Mutating a minibinder against organic hydroperoxide resistance protein

The target is the organic hydroperoxide resistance protein of Limosilactobacillus fermentum.

Target sequence: MTFRSLYHTEVINDAGLNGHARVTLGGDLDVLTSSPLQDDPGTNPEQLLGLALATCLNATIEAEEGRRGLEHAAEVKVGVDMGKDTEGYQFFLDCQVRIPQVAEAEAQEILVKCERRCPVSKIVGSSQNVRVHLVKQFAF

Starting binder: MDEEILKKLKRLVEEMENSDDAREQWEKLVEFKYIAVDAGVDQEKVAELAKKAGKNNIIRFLKLVIKELEKQ

Predicted starting complex, target first:
């Protein structure tokens, strides 16, 4: 057996949609959650999923910019939509990436490499509900 | 405004209205957004239009975006 965990954390939600979700091991994040379909304060699974992908992918790109001797300038914007289906709901992620320090061809090479390296992309990237692509400017 | 661009945006909205598949609707929504931005829609105005359309009325929102592009 050669498995070795490099990092471990635990989170809990014991309140459901309205309440708190928190880190219980390895940090102290505590966030209020609420329905995205109501006008209440709080975060939701859509925002948490979008933040996870945006953060992880941009950190992966930052590492590649560093390996190429570039200052970090990349930005990642993730749009998350929810739609109904016959079994409930689905999420859809439109991930827009700007890599402004280099020409489009090099930016595309960076993005392709970083999609293969990003741990969150490895989880979600094969889904038909996820698109990742390079943009010159973010769309709404 | 390029009439072919407006025609394509209107067709995407019609296709969304006639689709009962969430992924197909989402793909057309994303295509709409990129075409509109590439055509130069004022994205600050789009944020105002989203509020005007209401939370759960994506079709109304997209139709308002088309009207905004027609004025540009």
């Amino acid at each position: 057996m050669t498995f070795r965990s490099l990092y471990h954390t635990e989170v809990i939600n014991d309140a459901g949609l309205n309440g708190h979700a928190r880190v219980t091991l390895g940090g102290d994040l505590d966030v209020l959650t609420s329905s995205p379909l109501q006008d209440d304060p709080g975060t939701n699974p859509e925002q948490l999923l979008g933040l996870a992908l945006a953060t992880c992918l941009n950190a992966t790109i930052e590492a590649e910019e560093g390996r190429r001797g570039l200052e970090h300038a990349a930005e990642v914007k993730v749009g998350v939509d929810m739609g109904k289906d016959t079994e409930g709901y689905q999420f859809f992620l439109d991930c827009q990436v700007r890599i402004p320090q280099v020409a489009e061809a090099e930016a595309q090479e960076i993005l392709v490499k970083c999609e293969r390296r990003c741990p969150v992309s490895k989880i979600v990237g094969s889904s038909q509900n996820v698109r990742v692509h390079l943009v010159k400017q973010f769309a709404f | 405004m390029d009439e072919e661009i407006l025609k394509k945006l209107k067709r995407l909205v019609e296709e969304m209205e006639n689709s009962d598949d969430a992924r197909e609707q989402w793909e057309k929504l994303v295509e709409f957004k990129y075409i509109a931005v590439d055509a130069g829609v004022d994205q600050e105005k789009v944020a105002e239009l989203a509020k005007k359309a209401g939370k759960n009325n994506i079709i109304r929102f997209l139709k308002l975006v088309i009207k905004e592009l027609e004025k540009q």

All structures and binding effects described here are predicted, not measured.

Round 1. The binder's Val46, in helix 3, rests against Phe140, the target's last residue. What does one more carbon, through V46I, do?

Result: Computed binding is about the same, and the starting design remains the baseline. Isoleucine meets the same residue and finds no new partner.

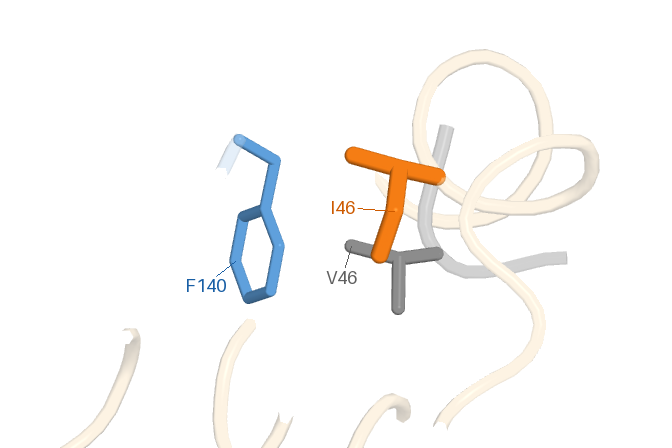
V46I beside target Phe140, with the old side chain in gray, the new one in orange and the target in blue. Here and below, any dashes link polar atoms that lie close in one sampled model; the text goes by what most predictions agree on, which may be fewer bonds.

Round 2. Tyr34, in binder helix 2, hydrogen-bonds to target Asp94 and His133 and touches Gln96 and Ala139. How does Y34R fare?

Result: It is predicted to stabilize the complex and joins the baseline. Arginine hydrogen-bonds to target Gln96 and the Gln137 backbone while lying against Val135. Its long, flexible chain probably brings hydrogen-bond donors within reach of these acceptors.

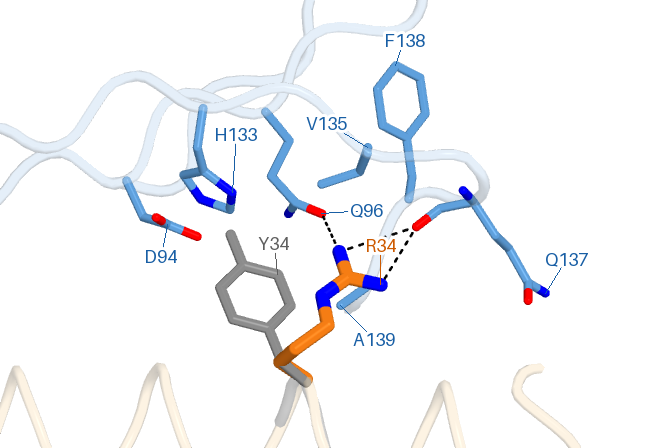
Y34R among target Asp94, Gln96, His133, Val135 and Gln137.

Round 3. Binder Val37, in helix 2, touches target Gln137, Ala139 and Phe140. What if V37S makes it small and polar?

Result: Predicted binding hardly moves, so valine stays. Serine keeps the Ala139 contact and bonds to the Phe140 backbone, but binder Gln43 loses its hydrogen bonds to the target's tail. Gains and losses may cancel.

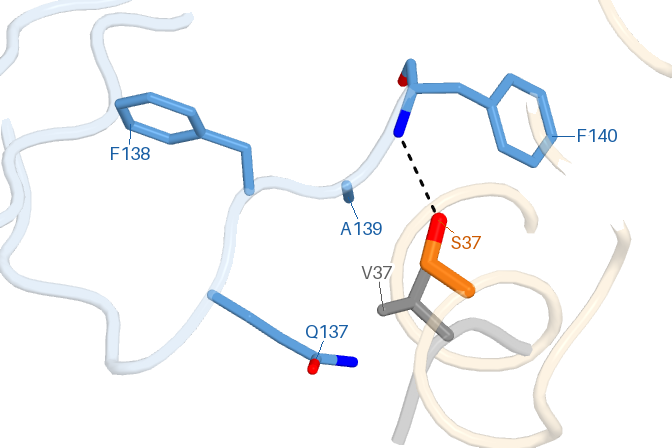
V37S near target Gln137, Ala139 and Phe140.

Round 4. Lys33, also in binder helix 2, lies against target Phe140. What follows when K33Q removes its charge?

Result: Computed binding goes down, and lysine is retained. Glutamine still touches Phe140 and even bonds to its backbone, so contacts alone do not explain the drop. Lysine's positive charge may suit the carboxylate that ends the target chain.

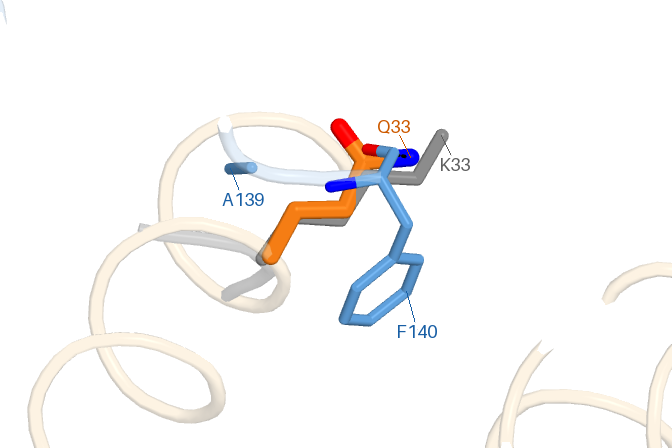
K33Q beside target Ala139 and Phe140.

Round 5. Binder Val30, midway along helix 2, touches Asp94 on a target strand. Does V30L matter?

Result: The mutation is computed to be roughly neutral and is not kept. Leucine also touches Asp94, and binder Lys33 gains a hydrogen bond to the backbone of target Phe140, without evident benefit.

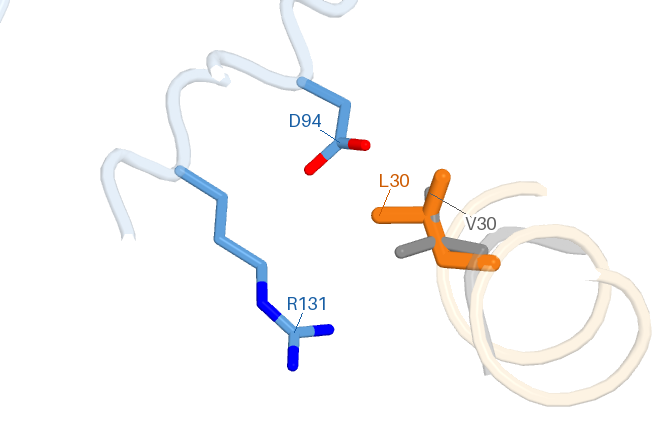
V30L facing target Asp94 and Arg131.

Round 6. Binder Ala22 touches target Gly83 and Phe92, and binder Arg34 bonds to target Gln96 and Gln137. The binder's Gln43 bonds to the backbone of target Phe138 and Phe140, and its Phe61 touches the latter. What about A22S+R34E+Q43F+F61H?

Result: This variant is less likely to bind, by the model, and the baseline stands. Ser22 and His61 bond to the target backbone at Lys84 and Phe140 respectively, Glu34 forms a salt bridge with target Arg131, and Phe43 leans on the tail. Losing the hydrogen bonds of Arg34 and Gln43 may outweigh these gains, though no single mutation can be blamed.

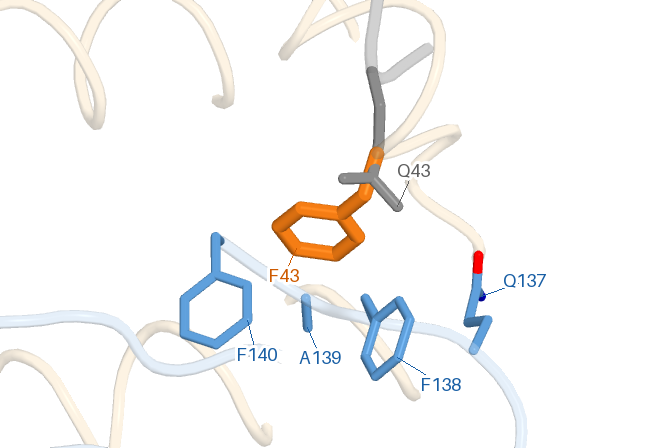
Q43F beside target Phe138, Ala139 and Phe140.

Round 7. Glu14, in binder helix 1, has no lasting contact with the target. What comes of E14S?

Result: Predicted binding is essentially unchanged, so glutamate stays. Serine does not engage the target either.

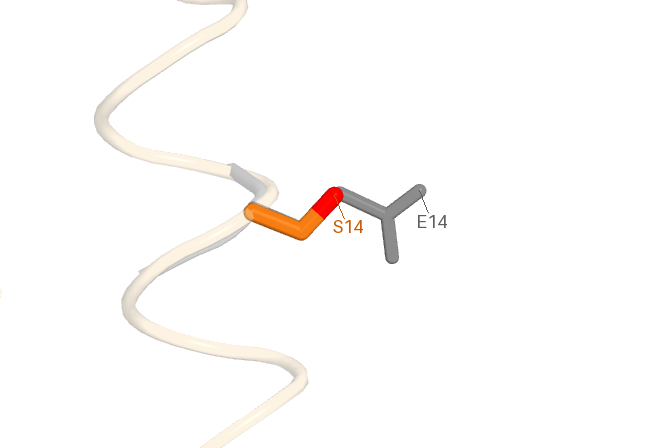
E14S, with no target residue close enough to draw.

Round 8. In binder helix 2, Ala22 touches target Gly83 and Phe92, and Val30 touches target Asp94. Binder Glu48 and Ala50, in helix 3, have no regular target partners. Where does A22L+V30L+E48K+A50Q lead?

Result: Computed binding goes up, and all four mutations enter the baseline. Leu22 additionally reaches target Asp85, Leu30 reaches target Arg131, and binder Arg23 gains a bond to the backbone of target Gln128. Lys48 and Gln50 remain unengaged. Since V30L alone is neutral, fuller packing by Leu22 is a plausible cause, but its share is not isolated.

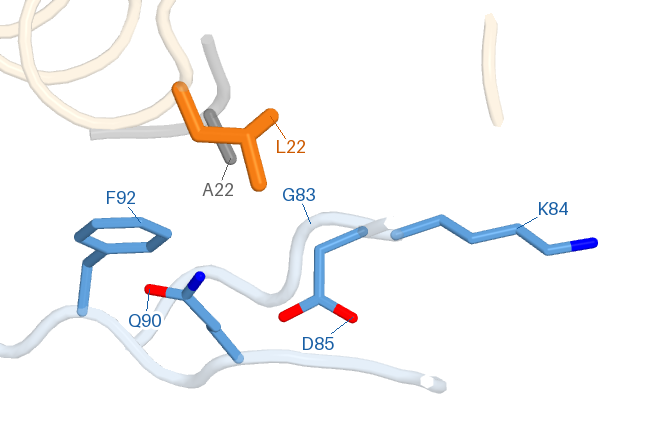
A22L near target Gly83, Asp85 and Phe92.

Round 9. Binder Leu30 now lies against target Asp94 and Arg131. What happens when L30I moves its branch point?

Result: The model sees little difference in binding, and leucine stays. Isoleucine keeps both partners, suggesting that either aliphatic shape fits.

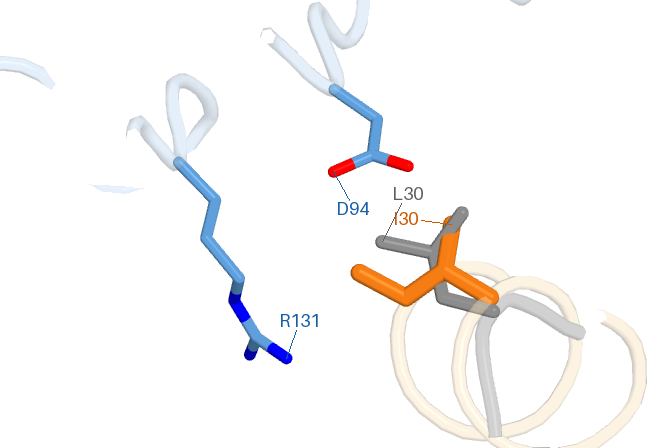
L30I against target Asp94 and Arg131.

Round 10. Binder Leu29 grazes target Asp81, binder Lys33 and Val46 touch target Phe140, and binder Arg34 engages target Gln96, Val135 and Gln137. What does L29V+K33I+R34Q+V46A do?

Result: It is predicted to destabilize the complex greatly and is discarded. The model cannot place this binder reliably, so its contacts are unknown. Removing two positive charges while trimming the packing around Phe140 may be responsible, but the effects cannot be separated.

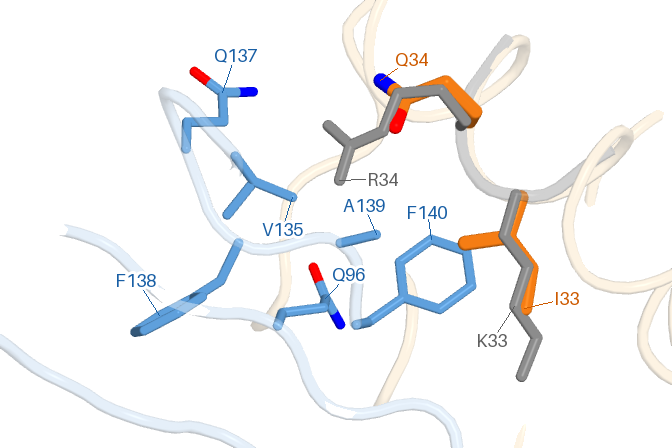
R34Q and K33I with target Gln96, Val135, Gln137 and Phe140.

Round 11. Trp26, in binder helix 2, spans target Asp81, Phe92, Leu93, Asp94 and Asn129. How does another aromatic, through W26Y, compare?

Result: The variant is expected to be a weaker binder, so tryptophan remains. Tyrosine keeps Asp81 and Phe92 and bonds to the Asp94 backbone, but lets go of Leu93 and Asn129. The broader indole ring probably covers these strands better.

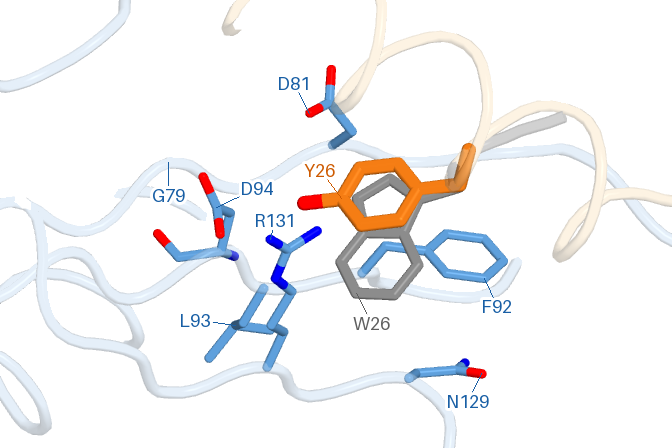
W26Y over target Asp81, Phe92, Leu93, Asp94 and Asn129.

Round 12. Return to binder Lys33, resting on target Phe140. What should we expect of K33N?

Result: The change is computed to be unfavorable and is dropped. Asparagine touches Phe140 and bonds to its backbone, while binder Gln43 loses its hold there and binder Lys55 loses its bond to target Pro36. Both neutral amides fall short, again suggesting that lysine's charge or length matters.

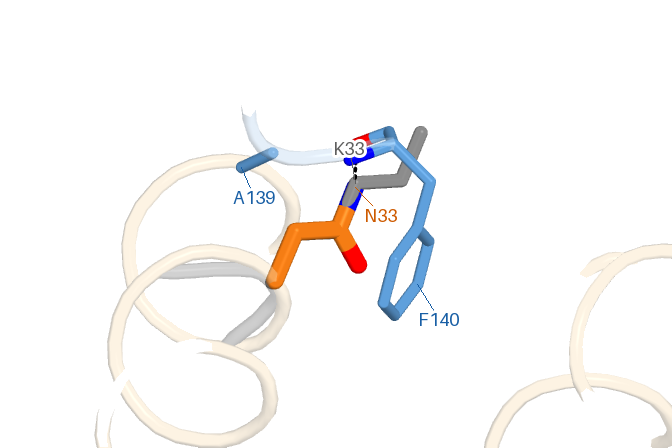
K33N next to target Ala139 and Phe140.

Round 13. Binder Leu30 contacts target Asp94 and Arg131. What if L30Y puts a ring there?

Result: Binding becomes less likely, by the model, and leucine is kept. Tyrosine has the same partners, but binder Trp26 loses target Leu93 and binder Arg23 loses its bond to the backbone of target Gln128. The ring's bulk may disturb how helix 2 sits.

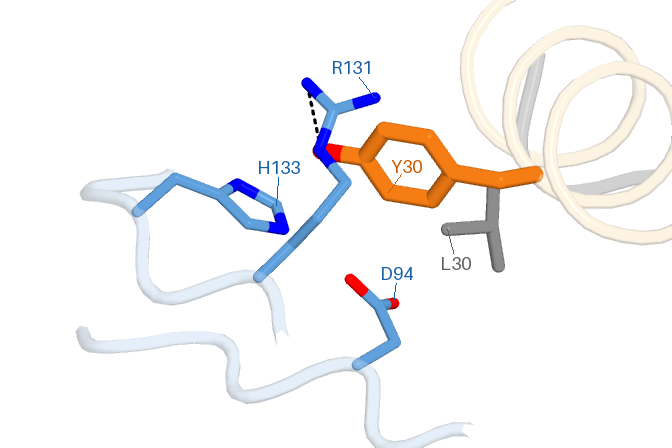
L30Y near target Asp94, Arg131 and His133.

Round 14. Arg23, early in binder helix 2, hydrogen-bonds to target Gln128 and Asn129. What is the effect of R23M?

Result: Computed binding holds about level, and arginine stays. Methionine nestles against target Phe92, Gln128 and Asn129, so packing apparently makes up for the missing hydrogen bonds.

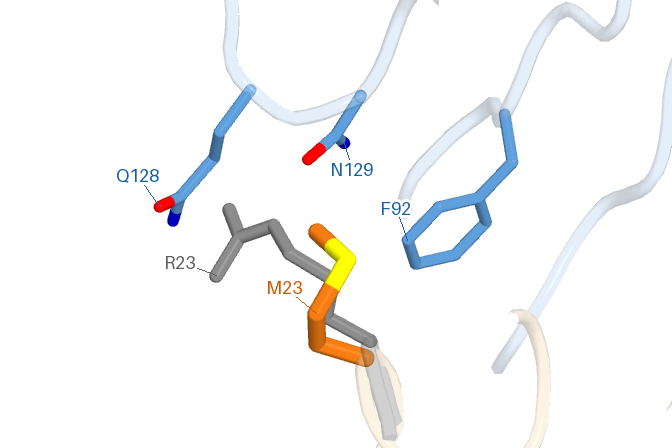
R23M beside target Phe92, Gln128 and Asn129.

Round 15. Binder Val46 still touches target Phe140. How does V46L turn out?

Result: It is predicted to destabilize the complex, leaving the baseline as it is. Leucine touches Phe140, but binder Gln43 loses its contacts there and binder Lys55 its bond to target Pro36. Equally large isoleucine is tolerated in round 1, so shape is the likelier cause than size.

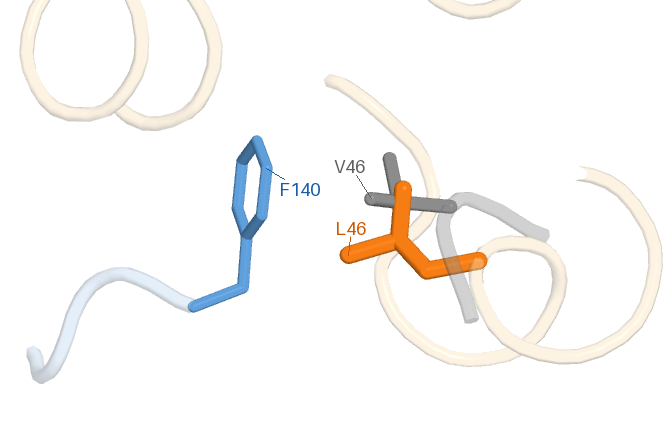
V46L against target Phe140.

Round 16. Lys55, in a binder loop, bonds to the backbone of target Pro36 and touches Leu37 and Gln38. What does K55L bring?

Result: There is no clear change in predicted binding, and lysine remains. Leucine only brushes Pro36, while binder Trp26 picks up target Val130. The loop contact may contribute little, or its loss may be offset.

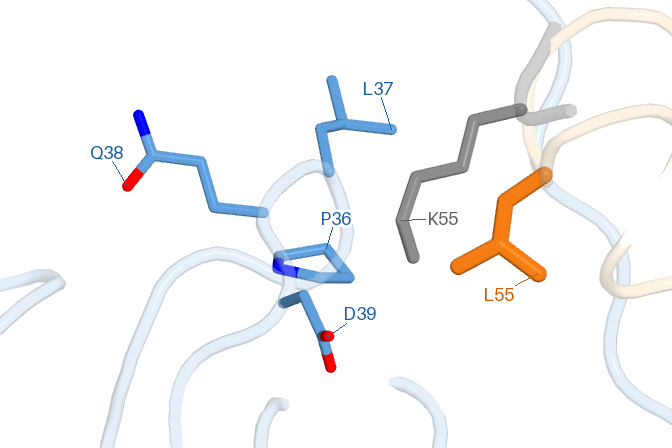
K55L near target Pro36, Leu37 and Gln38.

Round 17. Along binder helix 2, Leu30 touches target Asp94 and Arg131, Arg34 bonds to target Gln96 and Gln137, Ile35 has no lasting partner, and Val37 lies on the target's tail. What about L30V+R34Y+I35L+V37A?

Result: Computed binding goes down sharply, and the set is rejected. Val30 loses Arg131, Tyr34 bonds to Asp94 instead, and Leu35 stays unengaged. Ala37 bonds to Gln137 through its backbone but gives up target Phe140. Reversing two adopted mutations while shrinking position 37 probably combines several losses.

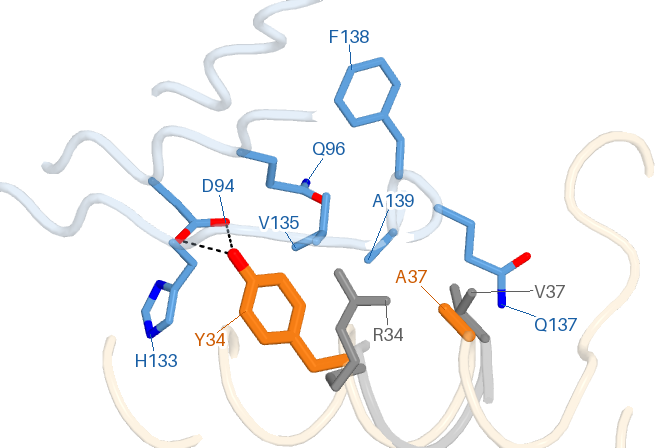
R34Y and V37A among target Asp94, Gln96, His133, Gln137 and Ala139.

The best design overall is that of round 8, carrying A22L+V30L+Y34R+E48K+A50Q. It is expected to be a much stronger binder than the start, and its interface is modelled with confidence.

Best binder: MDEEILKKLKRLVEEMENSDDLREQWEKLLEFKRIAVDAGVDQEKVAKLQKKAGKNNIIRFLKLVIKELEKQ

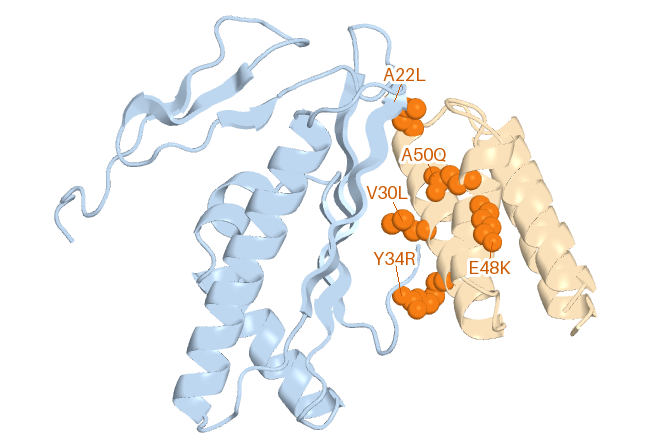
The whole final complex, with the target pale blue, the binder pale orange and side chains that differ from the start as orange spheres.

What, then, does this target want? The predictions favor a binder helix laid across its strands, with broad tryptophan at 26, a modest aliphatic residue at 30, and arginine at 34 reaching target Gln96 and Gln137. Leucine at binder position 22 looks useful, though it is tested only in combination, and 23 accepts arginine or methionine.

Around the target's terminal Phe140, they favor binder lysine at 33 and beta-branched valine or isoleucine at 46, with valine or serine at 37. Binder Gln43 and Phe61 also contact this tail, but neither is tested alone.

The predictions argue against tyrosine at binder positions 26, 30 or 34, neutral amides at 33, and leucine at 46. They also caution against trading broad packing or a well-placed charge for an extra hydrogen bond.